Side-chain swaps in a minibinder against a tail assembly chaperone

Target, tail assembly chaperone: MNQPMAIDELVSVAQAEAMGELDAPMMAIVLSSEQSYDLPINSLETDADKARWGLILRAAREHVEADAVAVLYPAWTTIRNKKPAKADTGSEPARAVEESDDEPVRGEDPAEPIDTLFVQLHTRDRIYWRGFEQIRDPKHQRIIGFRRIKALSTEYGRDEAPSVTSWLNTLFEPLPDEGQETEVDMELADLLDEPEVSAALYPRQLRALH

Starting minibinder: MSWPERSFAETRRRQTAVTVLLRGANGNLIEVEIYPYPRSGLTREEAWARFRERRRRRRSRRGFRRFR

Backbone model:
């Protein structure tokens, strides 16, 4: 029996993939009891991209009966406290974000963006998050290190996250029964035509009508 | 001007953040806005090419499973 990859091992994999790169790769890892399946992600830029990849990963999870799905991706991240009347933190005001096209909102401190590597592991029962600031060489801007972001290092039960809106929240739900998702089926078929993916994930069973 | 700051401004203009509310250890609410930054519209072929290149480099340093 293959055990699910521990979140710490997944973090090591993600950081190794990012080390030395200008851009950390976006990828998913689908983990069955028999093996892991690595899927490069081409884009999470739009809501449509996120929805598409959510469906692809949900289909992959169902097809190989995966125990877990991990997603690794870089992002810009802002973090703000939402209870300002009770803040106990000392002393210095937050630094303003420099020269944004956005107008500042009166009475709020702008959050400084963090160049972040996310590692997210989804199991049937729990969701694990780890976030790291990516440290870059000042001259060449390649990733040379990471600093853990404690606020982004968390976990919760799948049913305990009403405050989490994630394109992967339905990852362990069955696929919809309708064949009306022809655009998704075409994108999935193109992805599955890659020899490594089609041999491992979808050996001809995605023609669901038969 | 640094790579991250230039990229953030362009990234924010092009997408809506994924917004997550988390509860911190002290019970305070933390709002996290997440903007996955693109590899600027890589095609599936380009993403696979970069993935294969990285696997090839890792394979030359440590044993690695084979493609079928």
């Amino acid at each position: 029996m293959n055990q699910p990859m521990a979140i710490d091992e997944l973090v090591s994999v993600a950081q190794a993939e990012a080390m030395g790169e200008l851009d950390a790769p976006m990828m998913a890892i689908v983990l069955s009891s028999e093996q892991s399946y690595d899927l490069p992600i081409n884009s999470l830029e739009t809501d449509a991209d996120k929805a598409r990849w959510g469906l692809i990963l949900r289909a992959a999870r169902e097809h190989v009966e995966a125990d877990a799905v991990a997603v690794l991706y870089p992002a810009w991240t802002t973090i703000r406290n939402k209870k300002p009347a009770k803040a106990d933190t000392g002393s210095e005001p937050a630094r303003a974000v420099e020269e944004s096209d956005d107008e500042p909102v009166r009475g709020e401190d702008p959050a400084e963006p963090i160049d972040t590597l996310f590692v997210q592991l989804h199991t049937r029962d729990r969701i694990y998050w780890r976030g790291f600031e990516q440290i870059r060489d000042p001259k060449h801007q390649r990733i040379i290190g990471f600093r853990r972001i404690k606020a982004l290092s968390t976990e919760y039960g799948r049913d305990e996250a009403p405050s989490v809106t994630s394109w992967l929240n339905t990852l362990f739900e069955p696929l919809p029964d309708e064949g009306q998702e022809t655009e998704v089926d075409m994108e999935l078929a193109d992805l599955l035509d890659e020899p490594e993916v089609s041999a491992a994930l979808y050996p001809r069973q995605l023609r669901a009508l038969h | 001007m640094s790579w991250p700051e230039r990229s953030f401004a362009e990234t924010r203009r092009r997408q809506t953040a994924v917004t997550v509310l988390l509860r911190g250890a002290n019970g305070n609410l933390i709002e996290v806005e997440i903007y996955p930054y693109p590899r600027s519209g890589l095609t599936r072929e380009e993403a696979w090419a970069r993935f294969r290149e990285r696997r090839r480099r890792r394979r030359s340093r440590r044993g690695f499973r084979r493609f079928r």

All structures were computed, and every verdict on binding is a prediction drawn from a modelled interface rather than a measurement.

Trial 1. L22M changed a leucine in the binder's first strand that rested against target Thr154. Predicted binding was about the same, and the starting design remained the current lead. The binder shifted and Met22 met target Trp129 instead, apparently trading one contact for another of similar value.

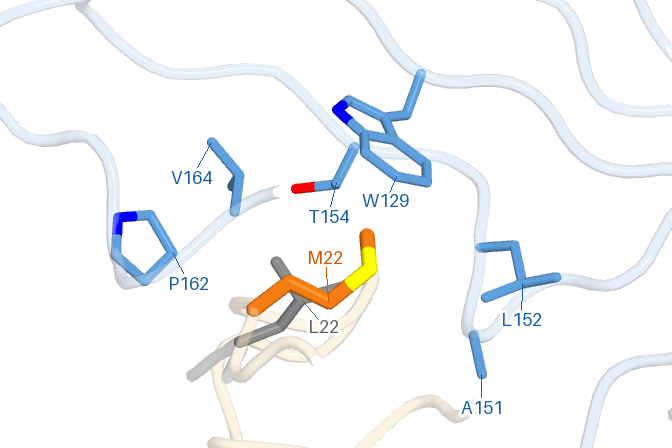
L22M near target Trp129 and Thr154, with the old side chain gray, the new one orange and target residues blue. Dashes in these pictures mark polar contacts in a single prediction; a bond that most other predictions lack is treated as absent in the text.

Trial 2. F8Y, R12H, Q15I and L22M were combined. In the first helix, Phe8 touched target Trp76 and Pro113 while Arg12 had no steady partner; Gln15 and Leu22 touched target Glu45 and Thr154, respectively. The modelled interface deteriorated. Tyr8 added target Thr78 and Met22 added target Trp129 and Leu152, but two binder contacts elsewhere disappeared. No single swap could be blamed.

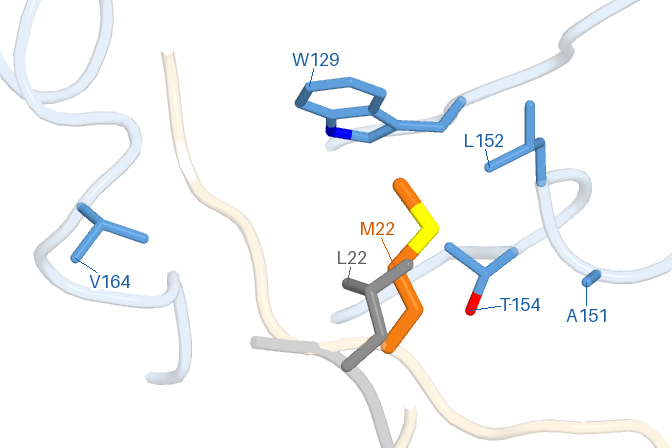
L22M among target Trp129, Leu152 and Thr154.

Trial 3. W48R replaced a second-helix tryptophan lying against target Pro40, Glu196 and Val197. The variant was predicted to bind better and became the current lead. In a shifted pose, Arg48 formed a salt bridge with target Asp190 and leaned on target Leu191. A flexible, positive side chain probably suited this acidic stretch better than a bulky ring.

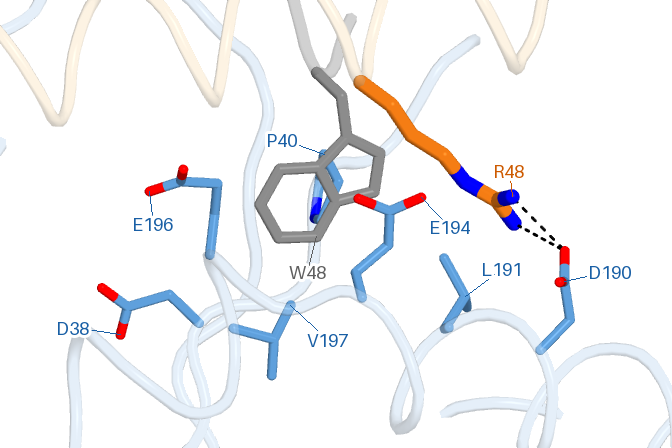
W48R with target Pro40, Asp190, Leu191, Glu196 and Val197.

Trial 4. E31Q and R58Y neutralized two binder residues that formed salt bridges, second-strand Glu31 with target Lys82 and second-helix Arg58 with target Glu17. The pair was computed to be neutral and was not kept. Gln31 hydrogen-bonded to the lysine and Tyr58 lay against target Ala16 and Glu17, which may have offset the lost charge pairing.

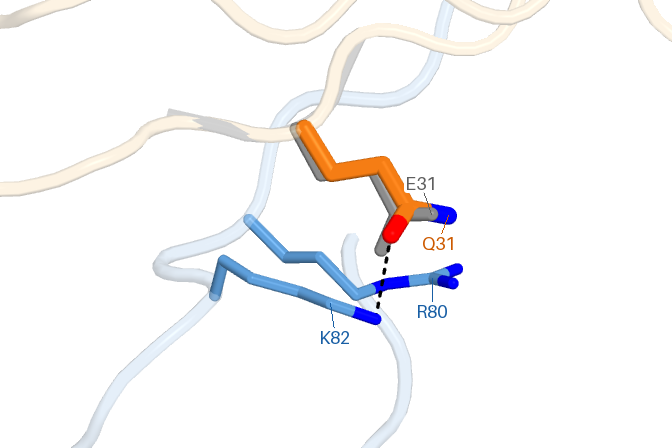
E31Q beside target Arg80 and Lys82.

Trial 5. F8L and E33A shrank Phe8, which touched target Trp76 and Pro113, and second-strand Glu33, whose backbone paired with target Thr78. This design underperformed in silico. Both new residues kept those contacts, although binder Arg6 lost its bonds to target Leu22 and Asp23. Leucine may have covered the tryptophan and proline less well than a flat ring, but its effect was not isolated.

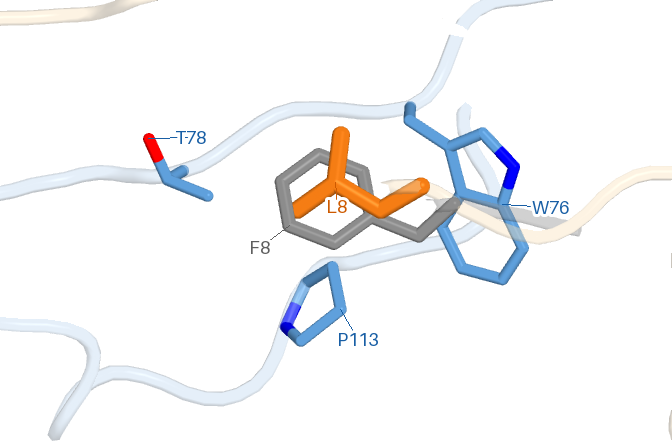
F8L with target Trp76, Thr78 and Pro113.

Trial 6. V32I enlarged a second-strand valine touching target Leu152, and F67Y altered a tail residue with no stable contact. Together they were predicted to be harmful. Ile32 kept the same partner and Tyr67 stayed free. Hydrogen bonds were both lost and gained elsewhere, leaving no clear explanation.

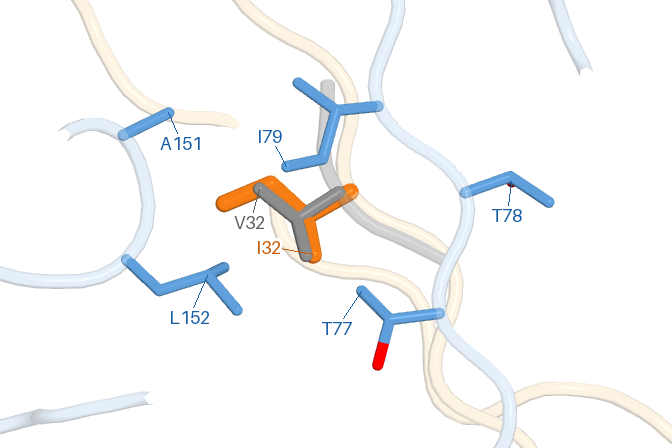
V32I near target Ile79 and Leu152.

Trial 7. E33R reversed a charge where the binder's backbone paired with target Thr78, and P38S replaced a loop proline touching target Glu45. The modelled interface improved, and both swaps entered the current lead. Arg33 retained only the backbone pairing, whereas Ser38 touched target Met26 and hydrogen-bonded to Glu45 through both backbone and side chain. Serine offers donors that proline lacks, and added positive charge may also have suited the acidic target; either could have contributed.

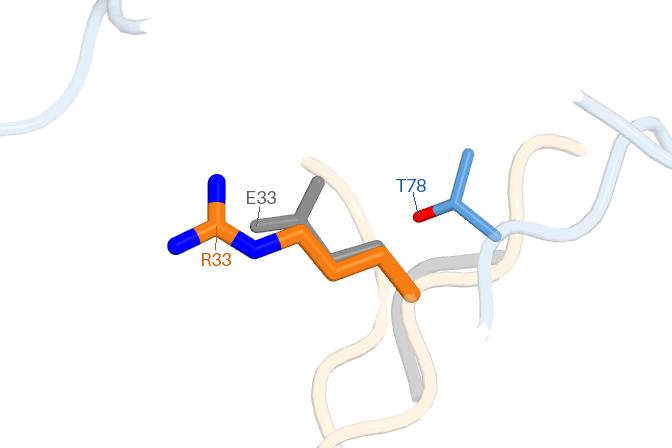
E33R beside target Thr78.

Trial 8. V20A trimmed a first-strand valine touching target Trp129 and Val164, while I30L altered a second-strand residue that only grazed the target around Ile79. The swaps were predicted to be harmless but were not retained. Ala20 kept both partners and Leu30 settled against target Ile79 and Asn81, suggesting some latitude in side-chain shape.

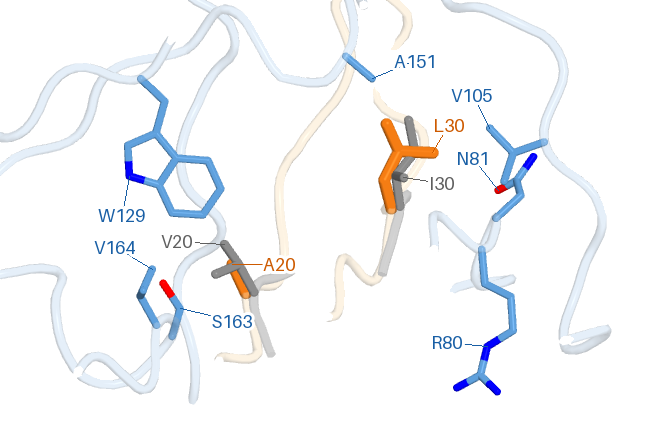
I30L and V20A with target Asn81, Trp129 and Val164.

Trial 9. V18R, L21W, L42A and R48N came together. First-strand Val18 touched target Lys50, Leu21 brushed target Lys82, the loop backbone at Leu42 bonded to target Asn42, and Arg48 paired with target Asp190. The combination was computed to be unfavorable. The binder moved, Arg18 paired with target Asp47 and Trp21 met Lys82, but Ala42 and Asn48 scarcely reached the target. Losing the Arg48 salt bridge was one plausible cause.

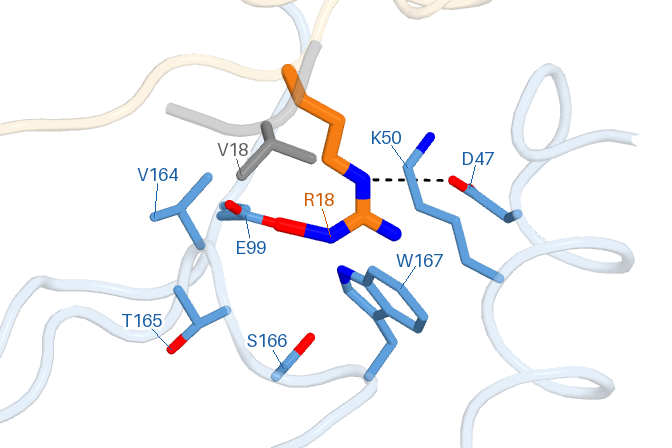
V18R near target Asp47, Lys50 and Val164.

Trial 10. The swaps were R6A, L21H, R44F and R50K. Loop residue Arg6 and second-helix Arg44 formed salt bridges with target Glu45 and Glu187, respectively; binder Leu21 and Arg50 made little or no contact. Performance in silico was level, so the current lead stood. In a shifted pose, Phe44 nestled against target Asn42, Arg52, Trp53 and Leu191, while the other new residues had no steady partners. New packing may have balanced the lost salt bridges.

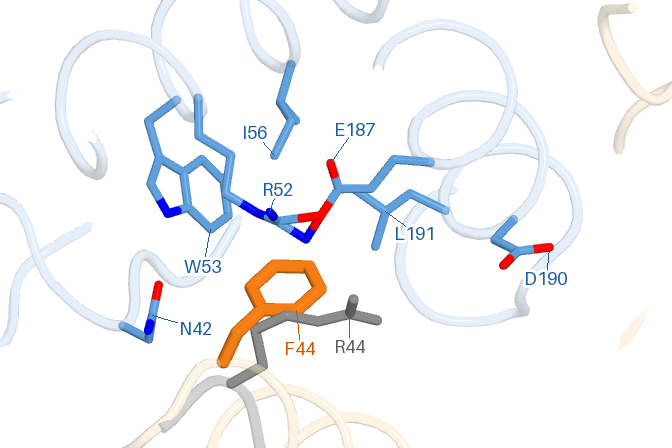
R44F among target Asn42, Arg52, Trp53, Glu187 and Leu191.

Trial 11. T16I replaced a loop threonine that hydrogen-bonded to target Asp47 through backbone and side chain. Predicted binding hardly changed, and the swap was set aside. Ile16 preserved the backbone bond and rested against the aspartate, so the hydroxyl appeared dispensable.

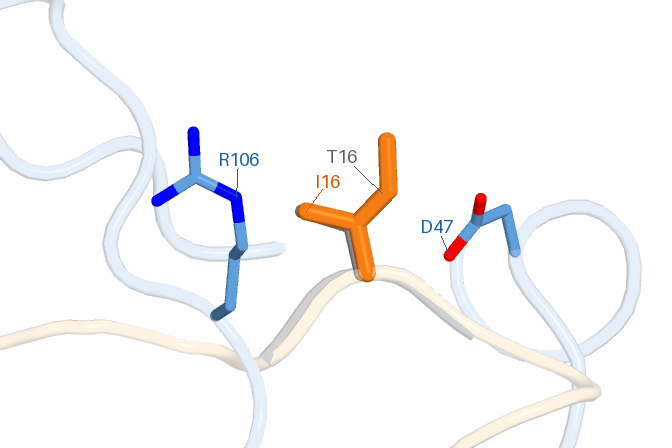
T16I beside target Asp47.

Trial 12. L29K changed a second-strand residue whose backbone paired with target Lys82, and R68K changed the binder's free terminal residue. The modelled interface was neither better nor worse, and neither swap was kept. Lys29 maintained the pairing and lay along the target lysine, while Lys68 remained unengaged. A contact made through the backbone probably explained the tolerance.

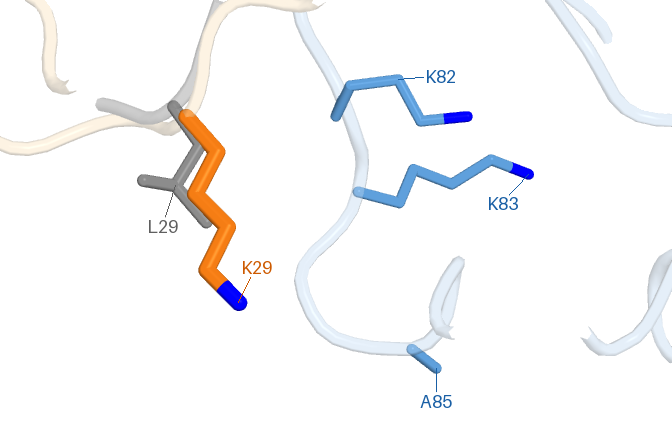
L29K near target Lys82 and Lys83.

Trial 13. N28D and I30V altered the second strand, where Asn28 hydrogen-bonded to target Asn81 and Ile30 made only glancing contacts. The variant matched the current lead in silico without replacing it. Asp28 lost the bond and Val30 stayed peripheral, suggesting that neither original side chain contributed much.

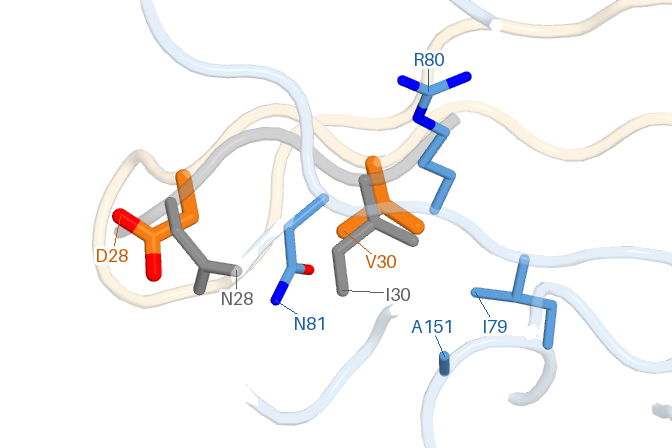
I30V and N28D with target Ile79, Arg80 and Asn81.

Trial 14. F8K replaced the first-helix ring lying against target Trp76, Thr78 and Pro113. The design was predicted to bind worse. Lys8 gained a salt bridge with target Glu112 but lost Thr78, the binder shifted, and its Gln15 lost hydrogen bonds to target Glu45 and Lys50. The charge pair apparently could not substitute for aromatic packing.

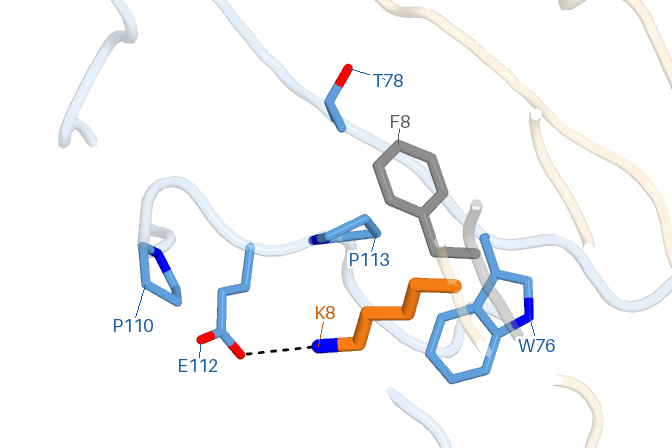
F8K with target Trp76, Thr78, Glu112 and Pro113.

Trial 15. L21Y put a ring on a first-strand position that only skimmed target Lys82. The swap was computed to be neutral and was not adopted. The Tyr21 backbone bonded to that of target Pro162, while binder Val20 lost contact with target Val164, possibly an even exchange.

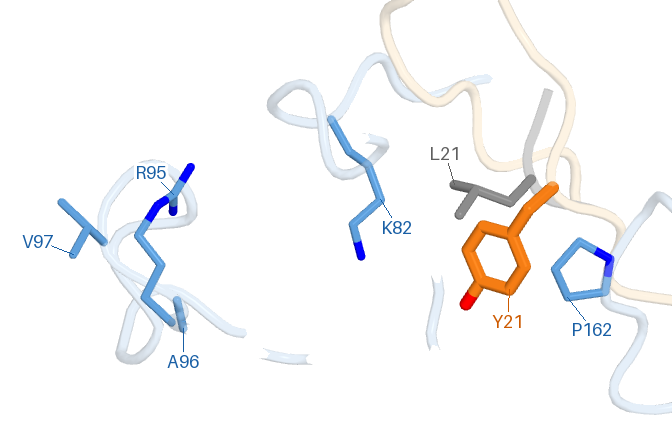
L21Y near target Lys82 and Pro162.

Trial 16. V18E changed the valine touching target Lys50, and R54Y replaced a second-helix arginine that paired with target Glu17 and touched Glu21 and Pro25. The modelled interface deteriorated. Glu18 met target Thr165 and Ser166 instead, and Tyr54 kept its neighbors without the salt bridge. That loss, or a new negative charge near target Asp47, may have been responsible.

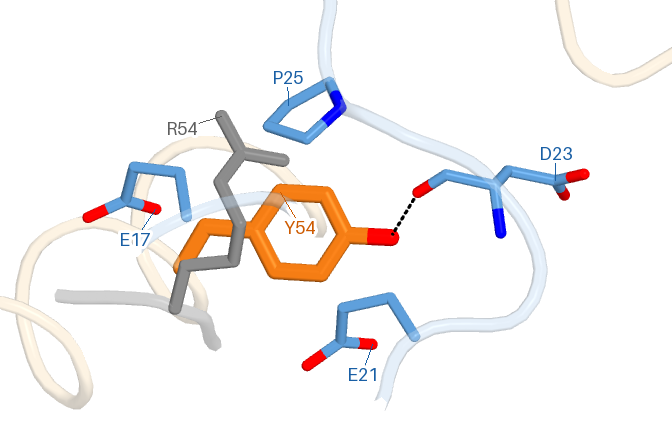
R54Y among target Glu17, Glu21 and Pro25.

Trial 17. N28E, L42F, R44Q and F51Y were applied together. Asn28 bonded to target Asn81, the Leu42 backbone to target Asn42, and Arg44 to target Glu187; second-helix Phe51 touched target Asp38, Pro40, Glu196 and Val197. The variant outperformed the current lead in silico and replaced it. Tyr51 hydrogen-bonded to target Asp38 and reached Met27. Gln44 bonded to the target backbone at Pro40 and Asn42, Phe42 added packing against that asparagine, and Glu28 made little contact. A closer polar fit to this segment probably helped, though no swap was isolated.

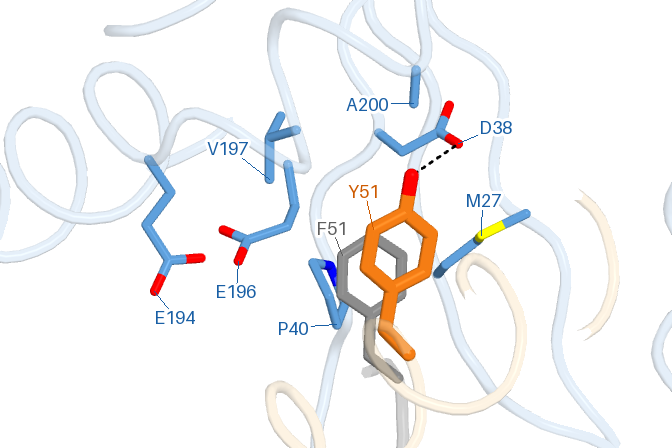
F51Y with target Met27, Asp38 and Pro40.

Trial 18. F8K was combined with R57Y, R59L and R65M. Phe8 lay against target Trp76, Thr78 and Pro113, whereas the arginines, in the second helix and tail, made little or no contact. This design was predicted to bind far worse. Lys8 again exchanged target Thr78 for Glu112, Met65 touched target Val13, and Tyr57 and Leu59 had no steady partners. Losing the ring probably hurt, as in trial 14, and reduced positive charge may have deepened the loss.

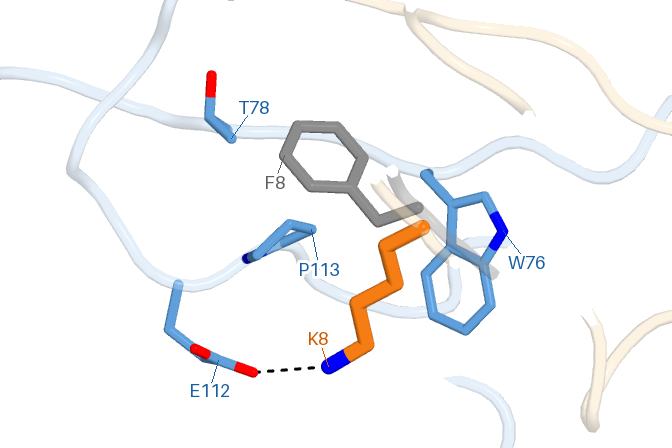
F8K near target Trp76, Thr78, Glu112 and Pro113.

The best design came from trial 17 and carried N28E, E33R, P38S, L42F, R44Q, W48R and F51Y. Its interface was modelled with confidence, and it was predicted to bind far better than the start.

Final sequence: MSWPERSFAETRRRQTAVTVLLRGANGELIEVRIYPYSRSGFTQEEARARYRERRRRRRSRRGFRRFR

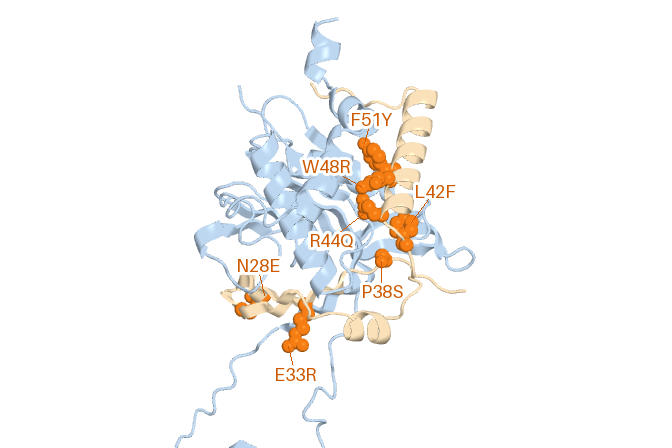
The whole final complex, with the target pale blue, the binder pale orange and side chains that differ from the start as orange spheres.

The predictions favored a binder whose second strand and following loop paired, through the backbone at positions 29, 31, 33, 35 and 37, with the target from Lys82 back to Pro74. Hydrophobic side chains at binder positions 20, 32, 34 and 36 covered a target surface including Tyr73, Phe118, Trp129 and Leu152. Binder Phe8, Tyr35 and Tyr37 gathered around target Trp76, although the two tyrosines were never varied.

The favored design also placed hydrogen-bonding side chains at binder positions 38, 44 and 51, facing the target between Asp38 and Glu45; these arrived in combined swaps. Arginines at 48, 50, 52, 54 and 58 met acidic target residues, with the clearest evidence for Arg48, which finally paired with target Glu187. Binder positions 16, 21 and 28 to 30 tolerated change.

The predictions disfavored replacing binder Phe8, since every design that did so fared worse, though only lysine was tested alone. Less certainly, they argued against a charge at binder position 18 and against stripping arginines from the second helix, particularly at 48 and 54.